# Designing an antibody Fv against a Micrococcaceae SH3b domain-containing protein

Target, the SH3b domain-containing protein (possibly one domain of it): MVSTPYGREPYVRVELPDLGTVDAKVRRWTKTRVLILWETEHHDKQSAWVPAEWVTRISRAESRWQDPYDL

Starting Fv, with heavy (HC) and light (LC) chains each numbered sequentially: VH: EVQLQQSGAELVRPGASVKLSCTTSGFTITNFNVHWVKQRPEQGLEWIGRLILEEDDRKYDPKFQGKATITVDTSSNTAYLHLSSLTSEDTAVYYCDGPTKEHSPDYWGPGTSVTVSS VL: DIVMTQSPSSLTVTTGEKVTMTCKSSQSLYLEYLKENFVTWYQQKPGQSPKLLIYWASTRASGVPDRFTGSGSGTDFTLSISGVQAEDLAVYYCQNEYDEYYTFGAGTKLELK

Folding the sequences together gives this model.
């Protein structure tokens, strides 16, 4: 299990069963699962472990949510 | 201004222990992934280990297991590197570095020189 | 541990020349589902602390001049400096960020004639 460095976490797009499409950062990863972080439109911080096959790599510029403290 | 401050040079005898400090200024230690890096004279960088306080996650290179321990005192915004059973191989400059949640790029301390002499 | 092997160990060049150095890892640093290589390059000038140059193999850190270019994928990575300047005198290190043990290469020392 690997933790990504703060400020340079990869961004991903994920289809969640109950929430639909979510754009998030990768906090931790394994070969098969990934811990994603994002904020809701109300600035509530969220996280979830999801299967790796649910994510699509995107750039920070493509993400609908962007952490203001990233590189 | 964001800075990492490191403790002053140490001259120590073989077999002793030393505790090196790295104090954050301009941000809290809880927003910092503390890495420690060793550099022996005229040699390259060696990664010792890191602590992610928010995740309570510590990792050390196997070469430093039992040699090095990383701790944090949040009340003083200070990380520590503890080195035990010192030998001449521990003579080096020790850097603290790492990313923060609120600032980029990575910050590196100025280094602390440790000299182990018989 | 993943071993990071840098070559050459040192280079001597004249200002204005192009410099190329390599970093090879003992296993792939590419994560397929993120389509990213977890390799970082640092610059350490004489008497100074290291400075982040490049992350994700090819992304320049903020404030790093365009003459620094990272490239490569999998196990083979390259740092190039186009038009070397006097201030580029340094040792350059690659670092693995793919596993839990963030090992460095031994470094490539850049010297000027």
């Amino acid at each position: 299990m690997v933790s990504t460095p703060y400020g340079r976490e990869p961004y991903v797009r994920v289809e969640l069963p109950d929430l639909g499409t979510v754009d998030a950062k990768v906090r931790r990863w394994t070969k098969t699962r990934v811990l994603i972080l994002w904020e809701t439109e109300h600035h509530d911080k969220q996280s979830a472990w999801v299967p790796a096959e649910w994510v699509t790599r995107i750039s920070r510029a493509e993400s609908r949510w962007q952490d203001p403290y990233d590189l | 201004e964001v800075q990492l401050q490191q403790s002053g040079a140490e001259l120590v005898r073989p077999g002793a222990s030393v505790k090196l400090s790295c104090t954050t200024s301009g941000f809290t230690i809880t927003n910092f992934n503390v890495h420690w890096v060793k550099q022996r004279p005229e040699q390259g960088l060696e990664w010792i280990g890191r602590l992610i306080l928010e995740e309570d996650d510590r990792k050390y290179d196997p070469k430093f297991q039992g040699k090095a321990t990383i701790t944090v005192d949040t009340s003083s915004n200070t990380a520590y590197l503890h080195l035990s059973s010192l030998t001449s191989e521990d003579t080096a400059v020790y850097y603290c570095d790492g990313p923060t949640k609120e600032h980029s790029p990575d910050y590196w301390g100025p280094g602390t020189s440790v000299t182990v002499s018989s | 541990d993943i071993v990071m092997t840098q070559s050459p160990s040192s280079l001597t060049v004249t200002t204005g020349e192009k410099v190329t150095m390599t970093c090879k890892s003992s296993q792939s640093l590419y994560l397929e589902y993120l389509k990213e290589n977890f390799v970082t390059w640092y610059q350490q000038k004489p008497g100074q602390s290291p400075k982040l140059l490049i992350y994700w193999a090819s992304t320049r850190a903020s404030g790093v001049p365009d003459r620094f270019t990272g490239s490569g994928s999998g196990t083979d990575f390259t740092l190039s400096i186009s038009g070397v300047q006097a201030e580029d005198l340094a040792v350059y290190y690659c670092q693995n960020e793919y596993d839990e043990y963030y090992t460095f290469g031994a470094g490539t020392k850049l010297e000027l004639k």

All structures and outcomes here are computed predictions, and none has been tested experimentally.

## 1. HC position 50

Does HC Arg50Ser, in CDR-H2, make a better or a worse binder?

Prediction: a worse binder. Arg50 only grazes target Ser3, and serine makes no lasting contact. Yet the Fv shifts, HC Asn33 and Glu54 lose target Tyr6, and HC Glu55 loses its hydrogen bond to target Ser3. New packing elsewhere does not compensate. The arginine may help position its neighbours, and the starting design remains the template.

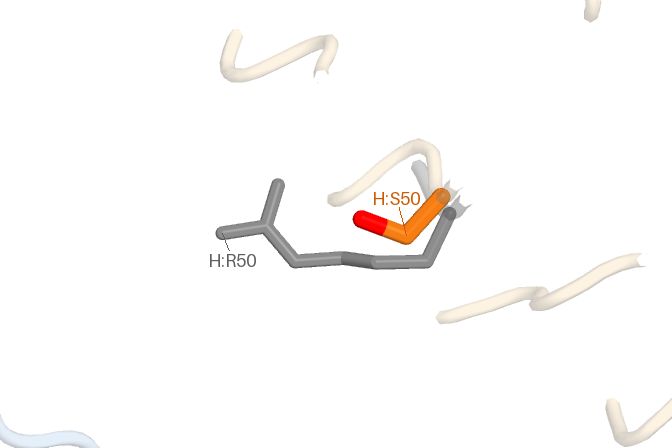
HC Arg50Ser, with the old binder overlaid on the new pose, the old side chain gray and the new orange; target residues, blue in these close-ups, are too distant to appear. In every panel, a dashed line is a polar contact in that particular model; the text counts only contacts that most of the models share.

## 2. LC position 34

Is binding better after LC Leu34Met, in CDR-L1?

Prediction: no, it is worse. Leucine packs against target Val26 and makes a backbone hydrogen bond to target Arg57. Methionine keeps both and also reaches target Pro10 and Val12, so the contacts do not explain the decline. Perhaps this hydrophobic patch prefers a compact, less flexible side chain. Leucine stays.

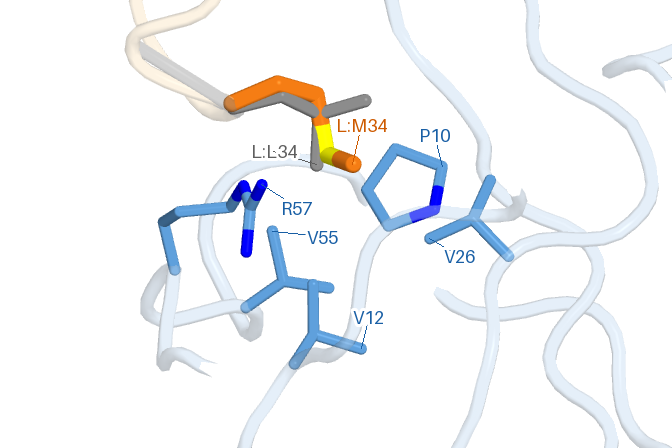
LC Leu34Met with target Pro10, Val12, Val26, Val55 and Arg57.

## 3. HC position 101 and LC position 55

Good or bad for binding: HC Lys101Gln/LC Tyr55Glu?

Prediction: bad. In CDR-H3, Lys101 rests on target Tyr6, a contact glutamine gives up. The framework residue Tyr55 packs against target Arg8 and Leu71, whereas glutamate forms a salt bridge with Arg8 and touches Pro5. The pose moves, and HC Asn33 and Glu54 also lose target Tyr6. Blame cannot be divided between the mutations, and neither is kept.

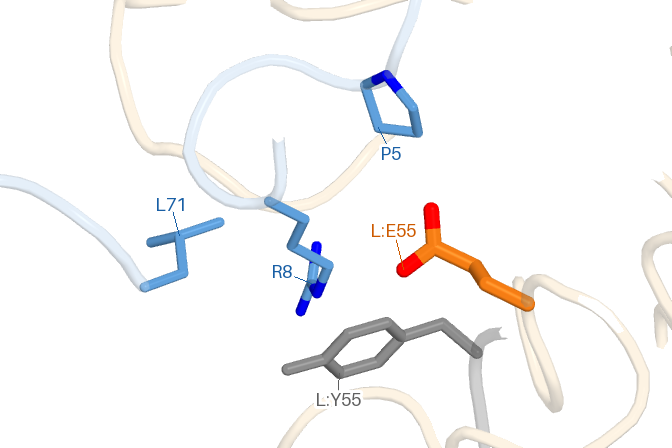
LC Tyr55Glu with target Pro5, Arg8 and Leu71.

## 4. HC position 31

Does HC Asn31Leu, in CDR-H1, damage the interface?

Prediction: no, binding likely holds. Both side chains merely brush target Tyr6, so leucine probably has little surface to bury. The salt bridge from HC Asp106 to target Arg8 disappears, as does LC Tyr33's packing on target Lys31, with little net effect. The template keeps asparagine.

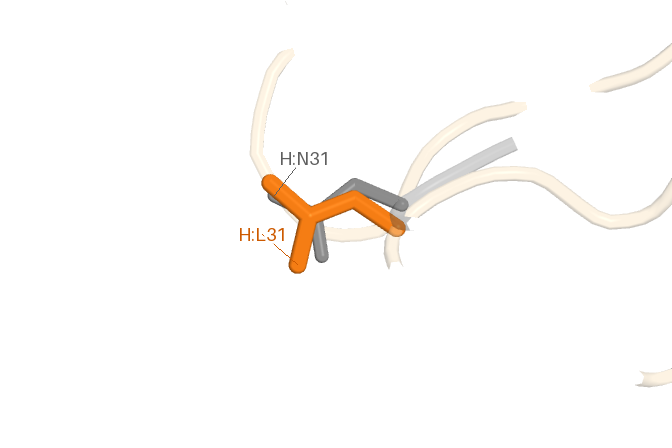
HC Asn31Leu, with no target residue near enough to draw.

## 5. LC position 34

Would LC Leu34Phe give us a better or a worse binder?

Prediction: a far worse binder. Leucine sits against target Val26, with a backbone hydrogen bond to target Arg57. With phenylalanine, the complex cannot be placed reliably, so there are no new contacts to interpret. A rigid ring may be too bulky here. Together with methionine, it suggests that shape matters as well as hydrophobicity, and leucine stays.

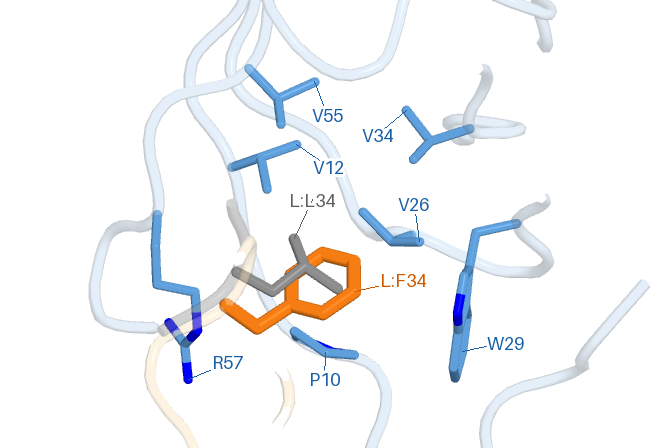
LC Leu34Phe with target Pro10, Val12, Val26, Trp29, Val34, Val55 and Arg57.

## 6. HC position 32

Is binding better after HC Phe32Arg, in CDR-H1, or not?

Prediction: better, yes. Phenylalanine has no stable contact with the target, while arginine packs against target Tyr6. Its long, positively charged side chain plausibly reaches and complements that aromatic ring. HC Asn33 trades target Tyr6 for a hydrogen bond to Ser3, and HC His103 meets target Tyr69. Although HC Glu54 and Glu55 lose hydrogen bonds, this variant becomes the template.

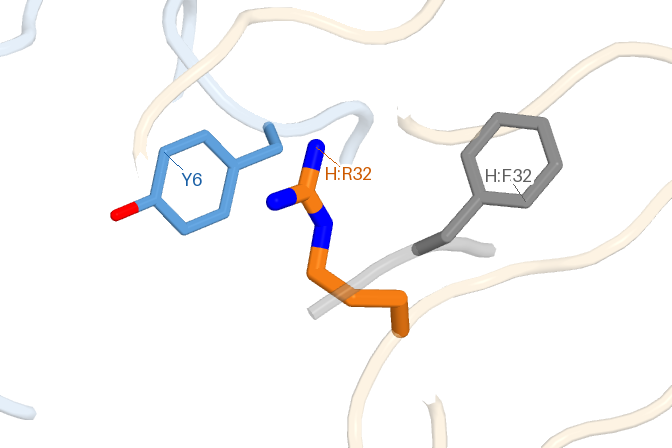
HC Phe32Arg with target Tyr6, the old binder overlaid on the new pose.

## 7. LC position 56

Is LC Trp56Asp, in CDR-L2, good or bad for binding?

Prediction: bad. Tryptophan lies across the target's Arg8, Glu9 and Pro10. Aspartate abandons that loop and only skims target Arg57, and the pose shifts, costing contacts with target Met1. A small acid probably cannot replace the ring's broad packing surface, even with arginines nearby. The template is unchanged.

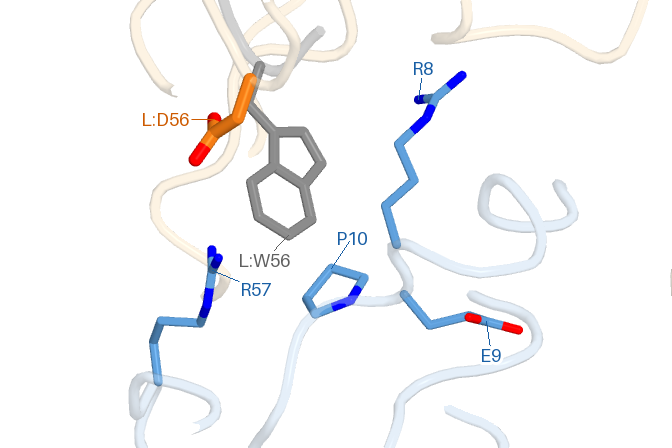
LC Trp56Asp with target Arg8, Glu9, Pro10 and Arg57.

## 8. HC position 105

Does HC Pro105Met, in CDR-H3, harm the interface?

Prediction: yes, binding likely suffers. Proline packs against Leu71 at the end of the target chain, which methionine hardly reaches. HC Pro99 gains target Tyr6 and HC Asp106 regains its salt bridge to target Arg8, but these are not enough. Proline may hold the loop in a useful shape, and it is retained.

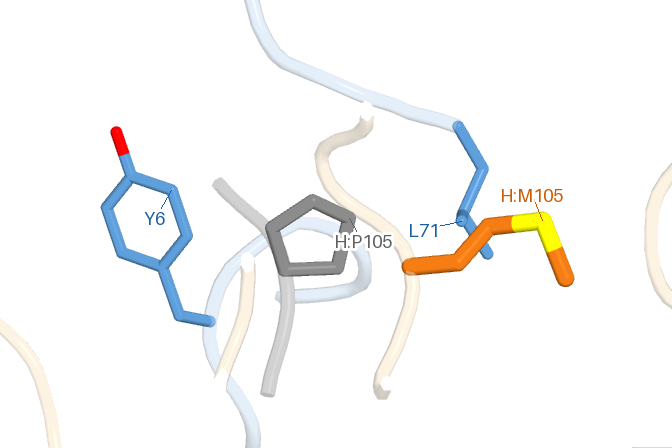
HC Pro105Met with target Tyr6 and Leu71.

## 9. HC position 32

Does HC Arg32Tyr make the binder better or worse?

Prediction: worse. Arginine's packing on target Tyr6 is lost, and tyrosine, like the original phenylalanine, finds no consistent partner. One might expect aromatic rings to stack, but this position seems to need arginine's reach or charge. Arg32 stays in the template.

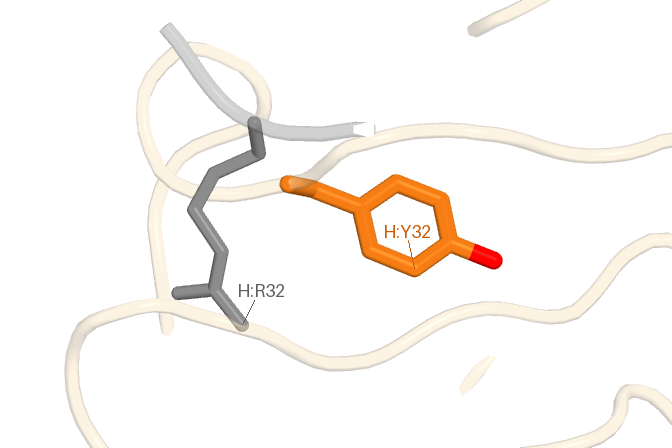
HC Arg32Tyr, the old binder overlaid on the new pose, with no target residue near enough to draw.

## 10. LC position 55

Is binding better after LC Tyr55Phe?

Prediction: not better, but about the same. Both rings pack against target Arg8, which suggests that the ring supplies the contact and the hydroxyl adds little. The template keeps tyrosine.

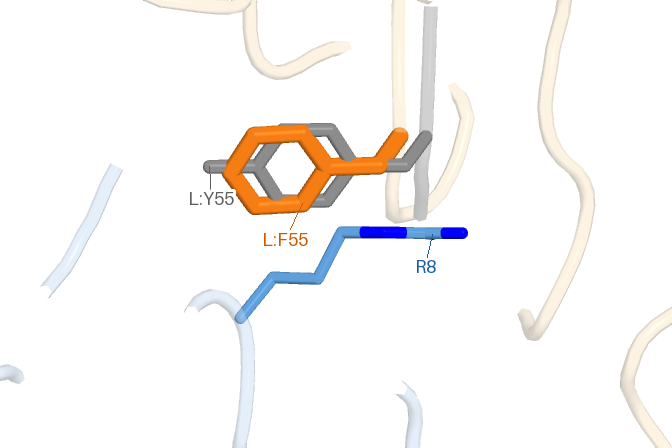
LC Tyr55Phe with target Arg8.

## 11. HC position 55

Good or bad for binding: HC Glu55Arg, in CDR-H2?

Prediction: very bad. Glutamate packs against target Met1 and Arg28 and forms a salt bridge with the latter. Arginine loses all of this and only grazes target Leu37. The Fv moves, breaking HC Asn33's hydrogen bond to target Ser3. The likely cause is that a positive charge replaces an acid paired with a target arginine. Glutamate stays.

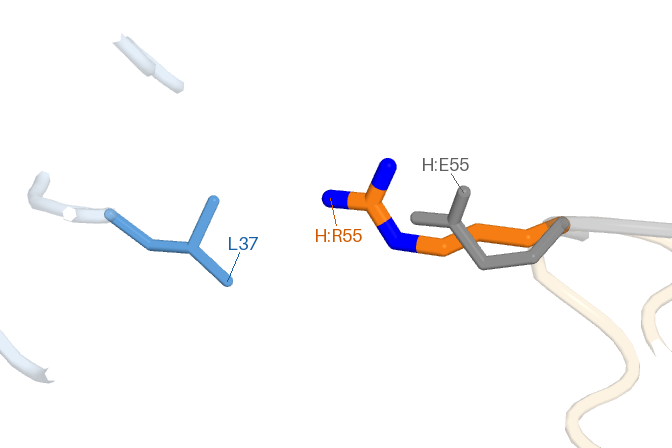
HC Glu55Arg with target Leu37, the old binder overlaid on the new pose.

## 12. HC position 52 and LC position 31

Does HC Ile52Phe/LC Leu31Phe damage the interface?

Prediction: no, it likely benefits binding. In CDR-H2, isoleucine touches only target Ser3, while phenylalanine also covers Met1, Val2 and Arg28. In CDR-L1, the new ring keeps leucine's contact with target Trp29 and adds Lys31. HC Asn33 gains a hydrogen bond to target Arg28, though LC Tyr33 loses its backbone bond to target Thr30 and some packing. Both rings appear to fill available space, but neither can be credited alone. Both enter the template.

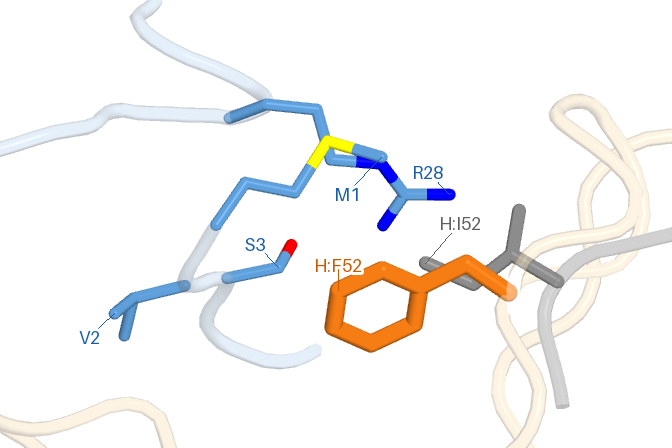
HC Ile52Phe with target Met1, Val2, Ser3 and Arg28.

## 13. LC position 56

Does LC Trp56Phe yield a better or a worse binder?

Prediction: a better binder. Tryptophan contacts target Arg8, Glu9 and Pro10, whereas phenylalanine settles against Pro5 and Pro10. Some contacts elsewhere go, but LC Phe31 gains target Val34 and LC Leu34 gains target Pro10. Aromatic faces pack well on prolines. Considering aspartate too, the site seems to want a ring, with the smaller one fitting better. This variant becomes the template.

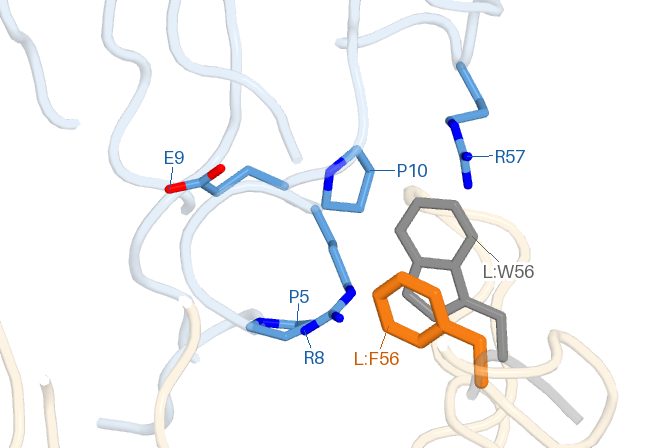
LC Trp56Phe with target Pro5, Arg8, Glu9, Pro10 and Arg57.

## 14. HC positions 32 and 55

Is binding better after HC Arg32Leu/Glu55Tyr, or not?

Prediction: no, it is much worse. Leucine loses arginine's contact with target Tyr6. Tyrosine preserves glutamate's packing on target Met1 and Arg28 and adds a hydrogen bond to target Trp49, but cannot form the salt bridge. HC Glu54 pairs with target Arg28 instead, without rescuing the variant. Either mutation could be responsible, and both are dropped.

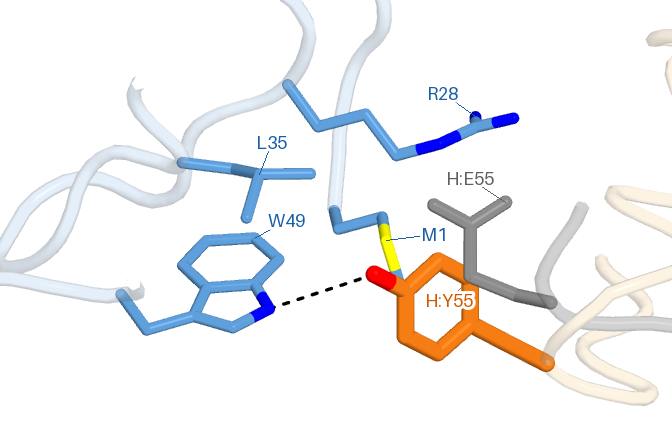
HC Glu55Tyr with target Met1, Arg28, Leu35 and Trp49.

## 15. HC position 105 and LC position 100

Is HC Pro105Tyr/LC Glu100Tyr good or bad for binding?

Prediction: very bad. Locally, both tyrosines gain contacts. HC Tyr105 adds target Gly7 and Arg8 to proline's contact with Leu71. In CDR-L3, where glutamate only brushes target Met1 and Val2, LC Tyr100 packs on Met1 and hydrogen-bonds to its backbone. However, the pose shifts, HC Asn33 loses its hydrogen bonds to target Ser3 and Arg28, and HC Phe52 leaves target Met1. The added bulk, from either site, may displace the Fv. Neither mutation is kept.

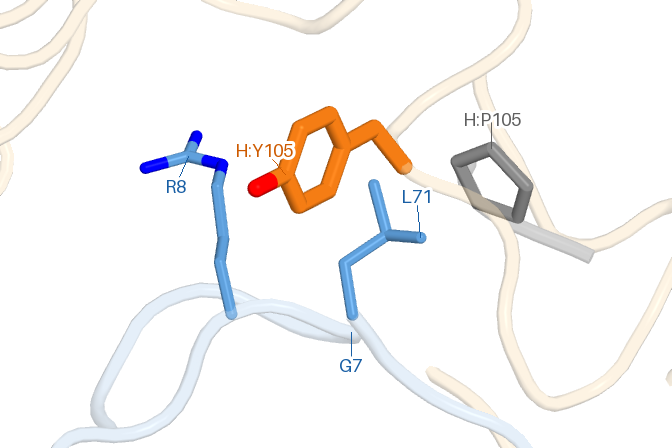
HC Pro105Tyr with target Gly7, Arg8 and Leu71, the old binder overlaid on the new pose.

## 16. HC position 52

Does HC Phe52Leu hurt the interface?

Prediction: yes, binding likely suffers. Leucine keeps target Met1 and Arg28 but loses phenylalanine's contacts with Val2 and Ser3. HC Asp57 and LC Tyr102 also lose packing on the target's N-terminus. The ring's breadth seems to matter in its own right, and phenylalanine stays.

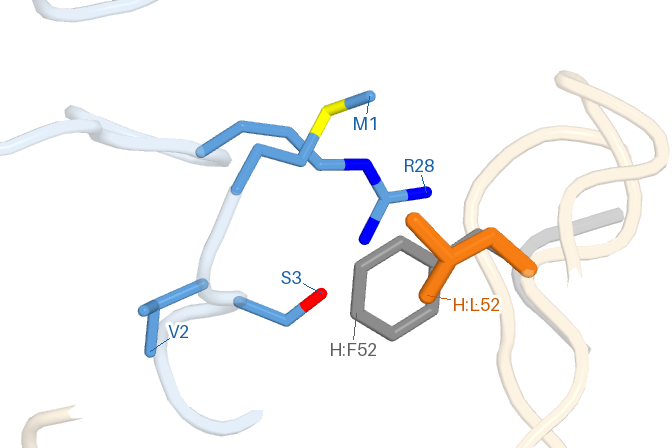
HC Phe52Leu with target Met1, Val2, Ser3 and Arg28.

## What this target wants from a binder

The best design overall is variant 13, carrying HC Phe32Arg/Ile52Phe and LC Leu31Phe/Trp56Phe. It is predicted to bind far better than the starting Fv, with a confidently modelled interface.

Final design: VH: EVQLQQSGAELVRPGASVKLSCTTSGFTITNRNVHWVKQRPEQGLEWIGRLFLEEDDRKYDPKFQGKATITVDTSSNTAYLHLSSLTSEDTAVYYCDGPTKEHSPDYWGPGTSVTVSS VL: DIVMTQSPSSLTVTTGEKVTMTCKSSQSLYFEYLKENFVTWYQQKPGQSPKLLIYFASTRASGVPDRFTGSGSGTDFTLSISGVQAEDLAVYYCQNEYDEYYTFGAGTKLELK

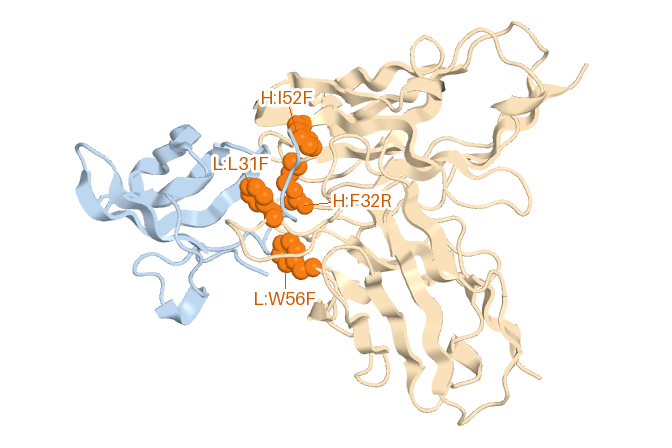
The final complex, with the target pale blue, the binder pale orange and side chains that differ from the start as orange spheres.

On the heavy chain, the predictions favor arginine at 32 against target Tyr6, phenylalanine at 52 across the target's N-terminus, and glutamate at 55 paired with target Arg28. Asn33 hydrogen-bonds to target Ser3 and Arg28, while a compact proline at 105 meets target Leu71.

On the light chain, they favor phenylalanine at 56 against target Pro5 and Pro10, leucine at 34 against target Pro10, Val26 and Trp29, and tyrosine or phenylalanine at 55 against target Arg8. Phe31 covers target Trp29, Lys31 and Val34, though its separate contribution is untested. Glu36 supplies a salt bridge to target Arg57.

The predictions argue against a positive charge at HC 55, aromatics at HC 32, methionine or phenylalanine at LC 34, and aspartate at LC 56. They also discourage shrinking HC Arg50 or replacing HC Pro105. Extra contacts alone are a poor guide: the predictions favor side chains that fit while preserving the interactions around them.